# Shaping a nanobody against a bacterial methyltransferase-like protein

A tryptophan stands out from a helix of the target, a bacterial methylated-DNA-protein-cysteine methyltransferase-like protein. A lysine and a histidine flank it, and the nearby loops carry several basic residues.

Target sequence: MGFFEEVYEAVKNIPKGKVSTYGQIAKLIGRPRSAKVVGWALHSNPYFGVVPCHRVVNRKGELSGGFAFGGSEIQKKMLEQEGIAFDNMGTINLEKYLWKF

Starting nanobody (VHH) sequence: QVQLVESGGGLVQAGDSLRVSCAGSGFTFSDAILGWFRQAPGKEREFVASIDDEGIILYADSVRGRFTISRDNAESMMYLQMNSLKPEDTAVYYCAALELRGRGGDLYFEDVYWGQGTQVTVSS

The structures and binding effects here are a prediction model's presumably sensible guesses, not measurements. Each candidate adds mutations to the running best nanobody. Numbering is sequential along each chain and follows no antibody scheme.

## CDR3 and the central helix

What comes of isoleucine in place of Leu107, which rests on target Tyr22 and Ala35, and methionine in place of Glu110, which grazes target His43 and Gly66?

The pair is predicted to diminish binding, so the starting design stays. Ile107 keeps Tyr22 but trades Ala35 for target Lys36, and Met110 meets target Gly39. Binder Ser50 loses its hydrogen bond to target Trp40, but other contacts appear, leaving no clear explanation.

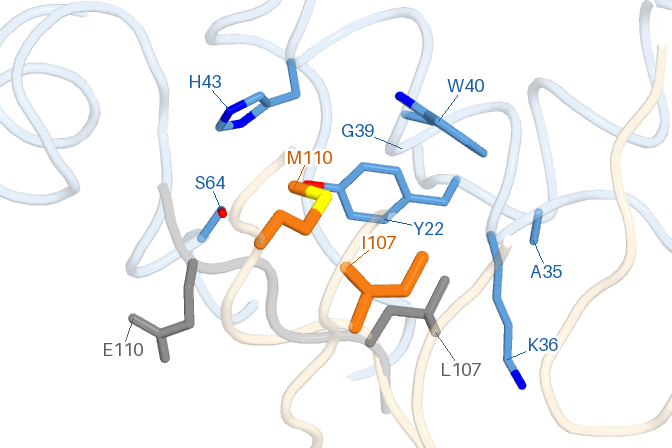
Isoleucine in place of Leu107 and methionine in place of Glu110 near target Tyr22 and Gly39, with old side chains gray, new ones orange and target residues blue. In every panel, a dashed line is a polar contact in that particular model; the description keeps to bonds found in a majority of the models.

How about phenylalanine in place of Leu98, tyrosine in place of Asp106 and arginine in place of Glu110? Leu98 lies against target Trp40, Asp106 forms salt bridges with target Arg59 and Lys60, and Glu110 makes little contact.

This candidate is predicted to boost binding, and all three mutations carry forward. Phe98 spans target Gly39, Trp40 and His43, Tyr106 lies along Arg59 and Lys60, and Arg110 stays peripheral. Broader aromatic packing may outweigh the lost salt bridges, though no single mutation can take the credit.

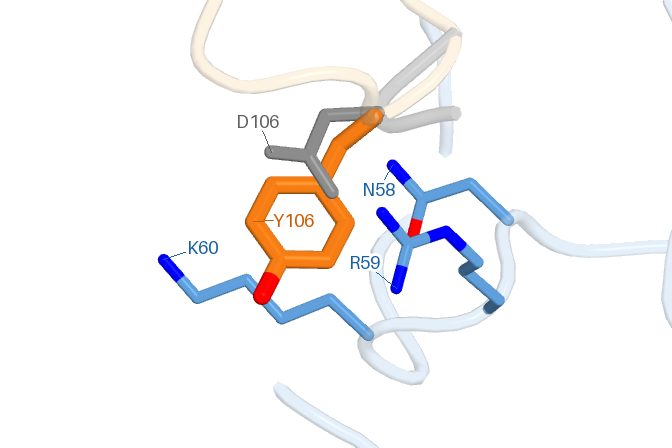
Tyrosine in place of Asp106, beside target Asn58, Arg59 and Lys60.

What follows from glutamate in place of Ile56, proline in place of Arg103 and isoleucine in place of Phe109? Ile56 touches target Arg33, Arg103 has no lasting partner, and Phe109 nestles among target Tyr22, Gly39, Ser64 and Gly66.

Together they are predicted to diminish binding. Glu56 gains a salt bridge to Arg33, but Ile109 shifts to target His43, and binder Leu107 loses its backbone hydrogen bond to target Asn58. Removing the ring probably unsettles this stretch of CDR3.

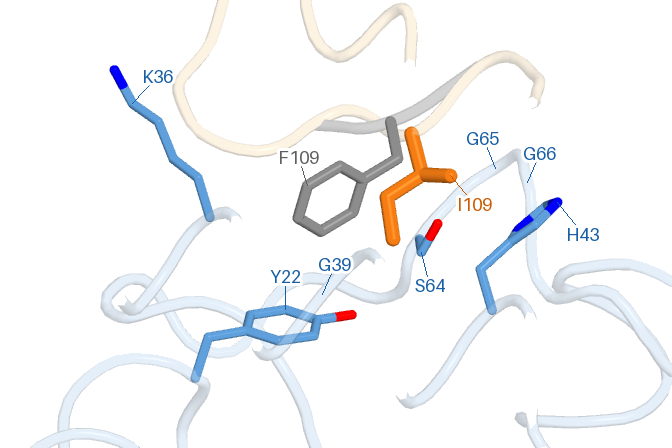
Isoleucine in place of Phe109, among target Tyr22, His43, Ser64 and Gly66.

How does the nanobody fare with asparagine in place of Ser50, which brushes target Val37, and leucine in place of Phe98, which covers target Gly39, Trp40 and His43?

Binding is predicted to diminish. Both new residues touch Trp40 and Leu98 retains His43, but its reach stops short of Gly39. Leucine may cover the helix less fully than a flat ring does.

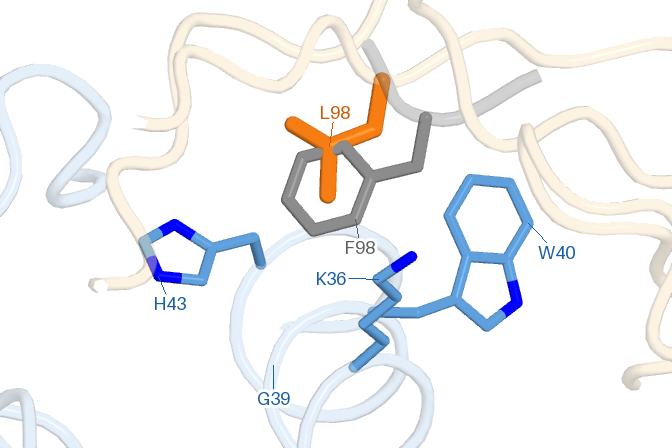
Leucine in place of Phe98, against target Gly39, Trp40 and His43.

## CDR1 and CDR2 around target Lys36

What happens with arginine in place of Glu54, a salt-bridge partner of target Lys36, and asparagine in place of Gly105, which skims target Arg59?

These mutations are predicted to diminish binding sharply. Arg54 hydrogen-bonds to the backbone of target Arg33 but brings positive charge close to Lys36, while Asn105 touches target Lys60. Turning attraction into repulsion is a likely cause.

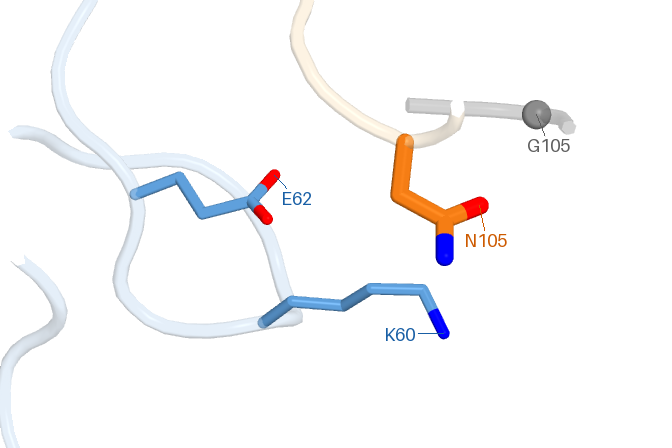
Asparagine in place of Gly105 near target Lys60 and Glu62, with the old binder laid onto the new pose.

Binder Asp53 and Glu54 both pair with target Lys36, so what of tyrosine in place of Asp53 and glutamine in place of Glu54?

The prediction is greatly diminished binding. The nanobody finds no reliable placement, so new contacts cannot be read. Neutralizing two acids beside the lysine plausibly removes an electrostatic anchor.

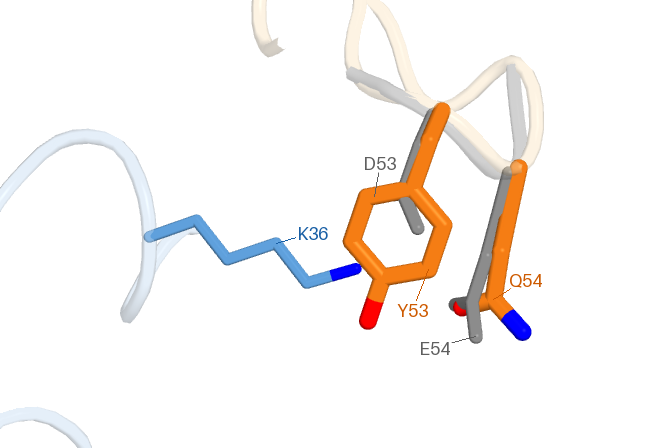
Tyrosine in place of Asp53 and glutamine in place of Glu54 near target Lys36, with the variant laid onto the earlier pose.

What about proline in place of Leu34, leucine in place of Gly35 and glutamate in place of Asp53? Leu34 and Gly35 hardly reach target Trp40, while Asp53 pairs with target Lys36.

This set is predicted to diminish binding severely, and the arrangement of the complex is uncertain. Since the negative charge survives, the trouble may be structural: proline removes a backbone hydrogen-bond donor, and leucine needs room that glycine does not.

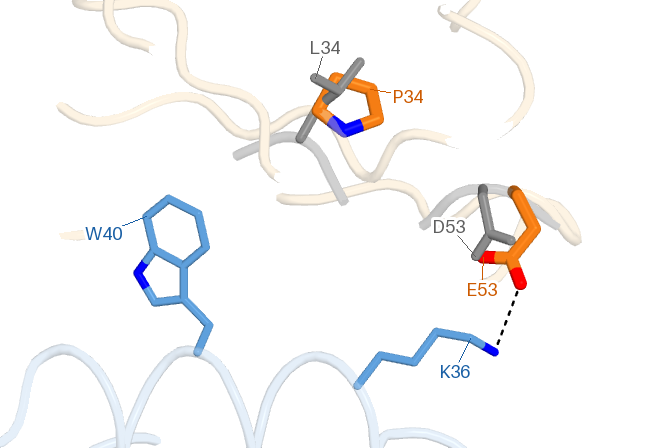
Glutamate in place of Asp53 and proline in place of Leu34, near target Lys36 and Trp40.

Where do tyrosine in place of Ile56, aspartate in place of Leu58 and threonine in place of Leu107 lead? Ile56 touches target Arg33; Leu58 meets target Phe3, Arg31 and Val37; and Leu107 sits against target Tyr22, Ala35 and Lys36.

The combination is predicted to diminish binding. Tyr56 adds target Ser34, and Asp58 forms a salt bridge with Arg31 and a hydrogen bond with Ser34. Thr107, however, holds no stable contact, a loss that may outweigh the additions in CDR2.

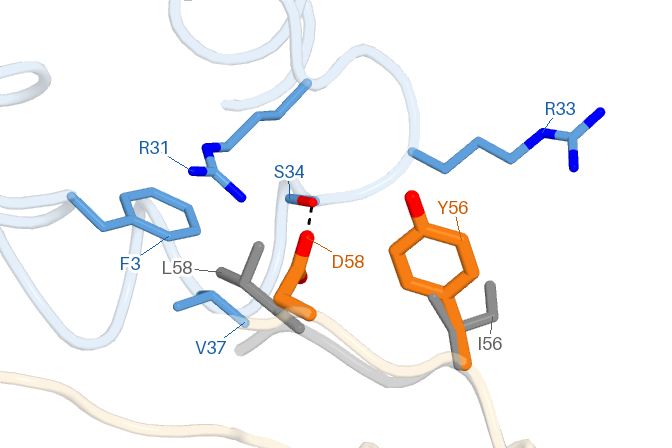
Aspartate in place of Leu58 and tyrosine in place of Ile56, near target Phe3, Arg31, Arg33 and Ser34.

What is the effect of glycine in place of Leu58, which meets target Phe3, Arg31 and Val37, with methionine in place of Leu100, which leans on target Lys36?

They are predicted to diminish binding steeply. Gly58 has no side chain to offer, Met100 scarcely reaches Lys36, and binder Glu54 loses its salt bridge. The cost probably reflects losses at both patches.

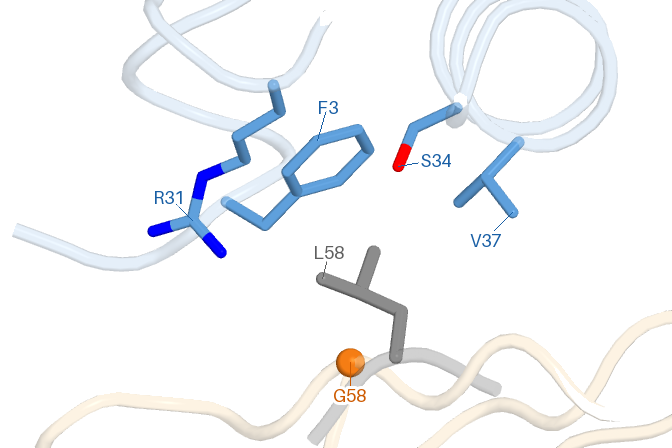
Glycine in place of Leu58, facing target Phe3, Arg31 and Val37.

And phenylalanine in place of Ile33, which contacts target Lys36 and Trp40, with glutamine in place of Asp52, another salt-bridge partner of that lysine?

Binding is predicted to diminish greatly, with no trustworthy model of the complex. The ring may crowd the helix, or the missing charge may loosen the hold on Lys36; the two cannot be separated.

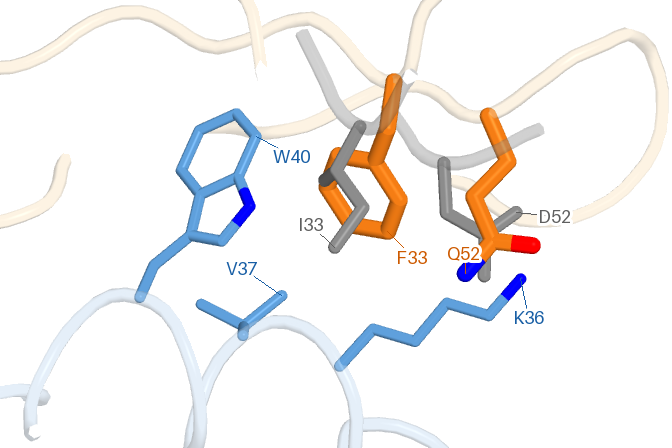
Phenylalanine in place of Ile33 and glutamine in place of Asp52, near target Lys36, Val37 and Trp40.

## CDR3 from target His43 to the Asn58–Gly66 loop

What results from tyrosine in place of Ile56, next to target Arg33, and aspartate in place of Val112, which rests on target Trp40 and His43?

The pair is predicted to boost binding and joins the running best. Asp112 keeps the packing and hydrogen-bonds to both rings, binder Asp111 gains a hydrogen bond to His43, and Tyr56 extends to target Ser34. The ring nitrogens of tryptophan and histidine plausibly suit a carboxylate, although Tyr56 may share the credit.

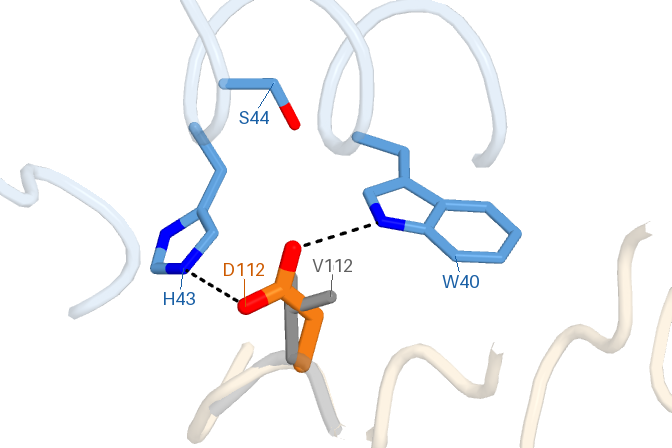
Aspartate in place of Val112, beside target Trp40, His43 and Ser44.

How do leucine in place of Phe98, which spans target Gly39, Trp40 and His43, and glutamate in place of Tyr106, which lies along target Arg59 and Lys60, play out?

They are predicted to diminish binding. Glu106 gains a salt bridge to Arg59, but Leu98 touches only Trp40, and binder Asp111 and Asp112 lose their hydrogen bonds to His43. Both candidates that restore Leu98 fall behind, suggesting that the ring matters, though neither isolates it.

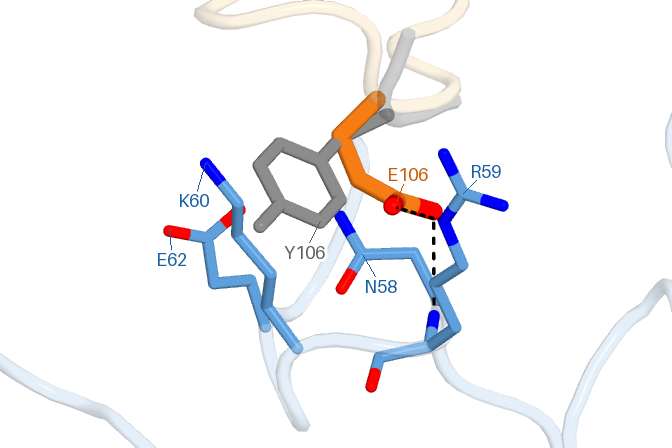
Glutamate in place of Tyr106, near target Arg59 and Lys60.

What if there is phenylalanine in place of Tyr56, which touches target Arg33 and Ser34, and aspartate in place of Tyr108, which hydrogen-bonds to target Glu62 and lies against it and Ser64?

Diminished binding is predicted. Phe56 loses Ser34, and Asp108 exchanges the tyrosine's contacts for a hydrogen bond to the backbone of target Gly65. A short acid seems a poor substitute for a ring beside the acidic Glu62.

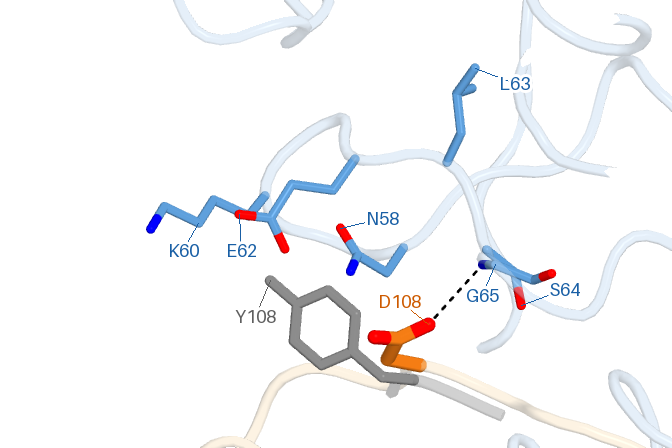
Aspartate in place of Tyr108, near target Glu62, Ser64 and Gly65.

What changes with glutamate in place of Asp53, paired with target Lys36, and threonine in place of Tyr108, which lies over target Glu62 and Ser64?

This candidate is also predicted to diminish binding. Glu53 preserves the salt bridge, but Thr108 only brushes Ser64, and binder Leu107 loses its backbone hydrogen bond to target Asn58. The missing tyrosine looks the likelier cause.

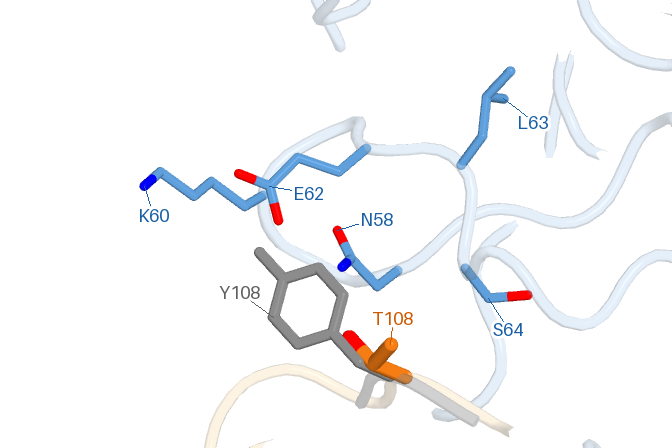
Threonine in place of Tyr108, near target Asn58, Glu62 and Ser64.

How about phenylalanine in place of Tyr56, beside target Arg33 and Ser34, with valine in place of Phe109, set among target Tyr22, Gly39, Ser64 and Gly66?

The two are predicted to diminish binding substantially. Phe56 again loses Ser34. Val109 misses Tyr22 and Gly39, its backbone hydrogen bond moves from Ser64 to Gly66, and binder Asp111 and Asp112 no longer hydrogen-bond to target His43. The smaller side chain may let the loop slip.

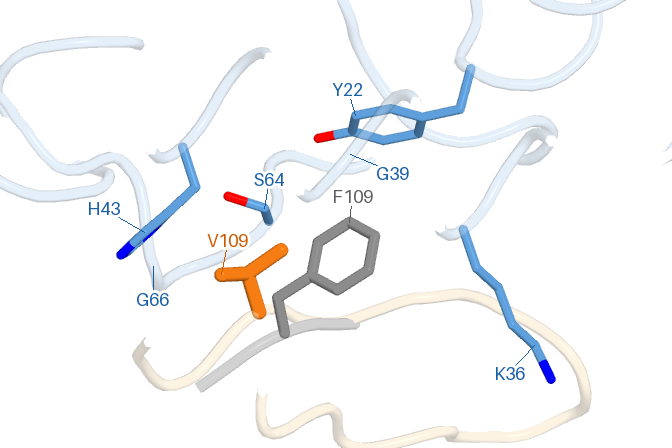
Valine in place of Phe109, among target Tyr22, His43, Ser64 and Gly66.

What comes of isoleucine in place of both Leu107 and Phe109, which each touch target Tyr22, plus arginine in place of Asp111, which hydrogen-bonds to target His43?

Binding is predicted to diminish sharply. The isoleucines keep their predecessors' packing partners, but the backbone bond at 109 again moves from target Ser64 to Gly66, and neither Arg111 nor binder Asp112 hydrogen-bonds to His43. Similar packing apparently cannot make up for a disturbed polar network.

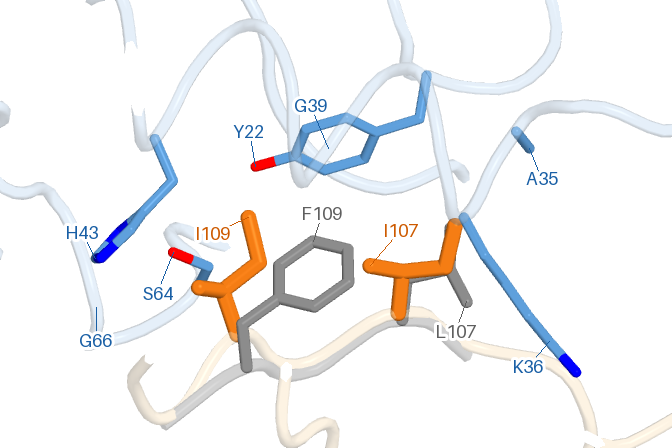
Isoleucine in place of Phe109 and of Leu107, near target Tyr22, Ala35, Gly39 and His43.

What happens with arginine in place of Tyr106, along target Arg59 and Lys60, and asparagine in place of Leu107, against target Tyr22, Ala35 and Lys36?

The mutations are predicted to diminish binding heavily. Arg106 finds no lasting partner, and Asn107 merely skims target Leu63, Ser64 and Gly65. The basic loop probably repels arginine, while asparagine, like threonine earlier, seems too polar for the leucine's niche.

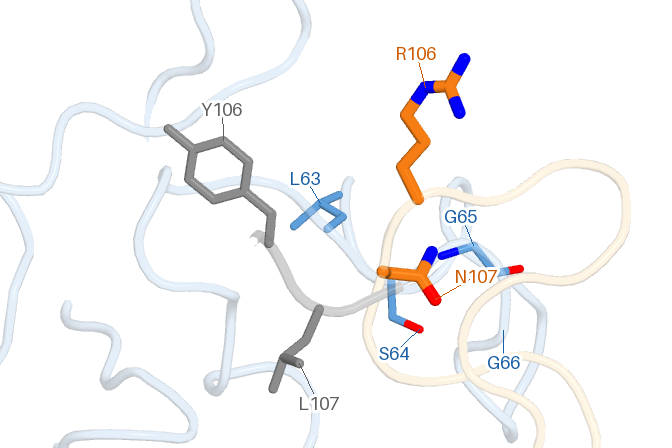
Asparagine in place of Leu107 and arginine in place of Tyr106 near target Leu63 to Gly66, with the old binder laid onto the new pose.

## The patch around target Arg31 and Val37

How does the nanobody fare with leucine in place of Ile33, which contacts target Lys36 and Trp40, and aspartate in place of Leu58, now touching target Phe3 and Val37?

This pair is predicted to boost binding and is kept. Leu33 adds Val37, while Asp58 retains Phe3, forms a salt bridge with target Arg31 and hydrogen-bonds to target Ser34. Binder Asp61 and the backbone of binder Tyr59 also engage Arg31. Either mutation may contribute. Asp58 makes the same contacts in the earlier candidate with Thr107, which points to the threonine as the likely liability there.

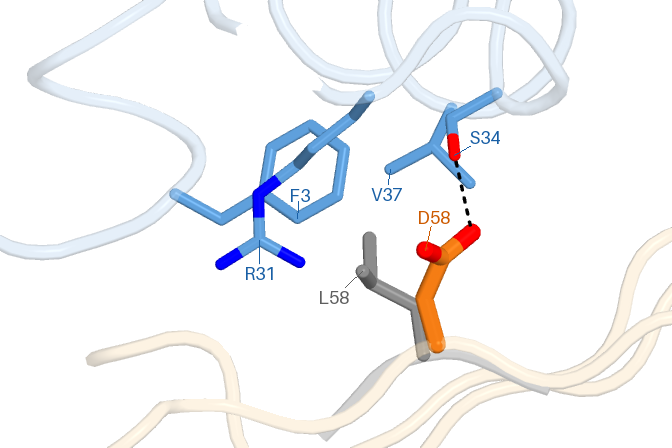
Aspartate in place of Leu58, facing target Phe3, Arg31 and Ser34.

## The whole interface

The best design overall has this sequence: QVQLVESGGGLVQAGDSLRVSCAGSGFTFSDALLGWFRQAPGKEREFVASIDDEGYIDYADSVRGRFTISRDNAESMMYLQMNSLKPEDTAVYYCAAFELRGRGGYLYFRDDYWGQGTQVTVSS

It carries Leu33, Tyr56, Asp58, Phe98, Tyr106, Arg110 and Asp112. Together these mutations are predicted to boost binding greatly over the start, and the interface is modelled with confidence.

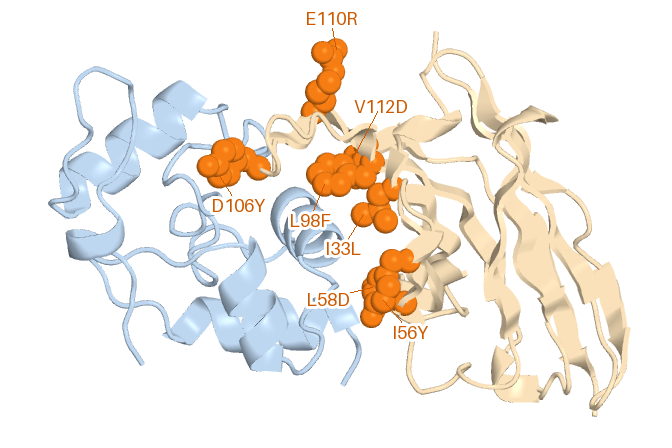
The final complex, with the target pale blue, the binder pale orange and side chains that differ from the start as orange spheres.

On the central helix, the predictions favor acids at binder positions 52 to 54 around target Lys36. Against target Trp40 they favor an aliphatic residue at 33, an aromatic ring at 98 and an aspartate at 112, which joins binder Asp111 in bonding to target His43. Along the target's Asn58–Gly66 loop and Tyr22, they favor the binder's run of Tyr106, Leu107, Tyr108 and Phe109. Near target Arg31 to Ser34, they favor tyrosine at 56 and aspartate at 58.

The predictions argue against neutralizing the acids around Lys36, positive charge at binder 54, 106 or 111, polar residues at 107, smaller side chains at 98, 108 or 109, glycine at 58, and proline or added bulk at 33 to 35. Because every candidate combines mutations, each of these preferences is an inference.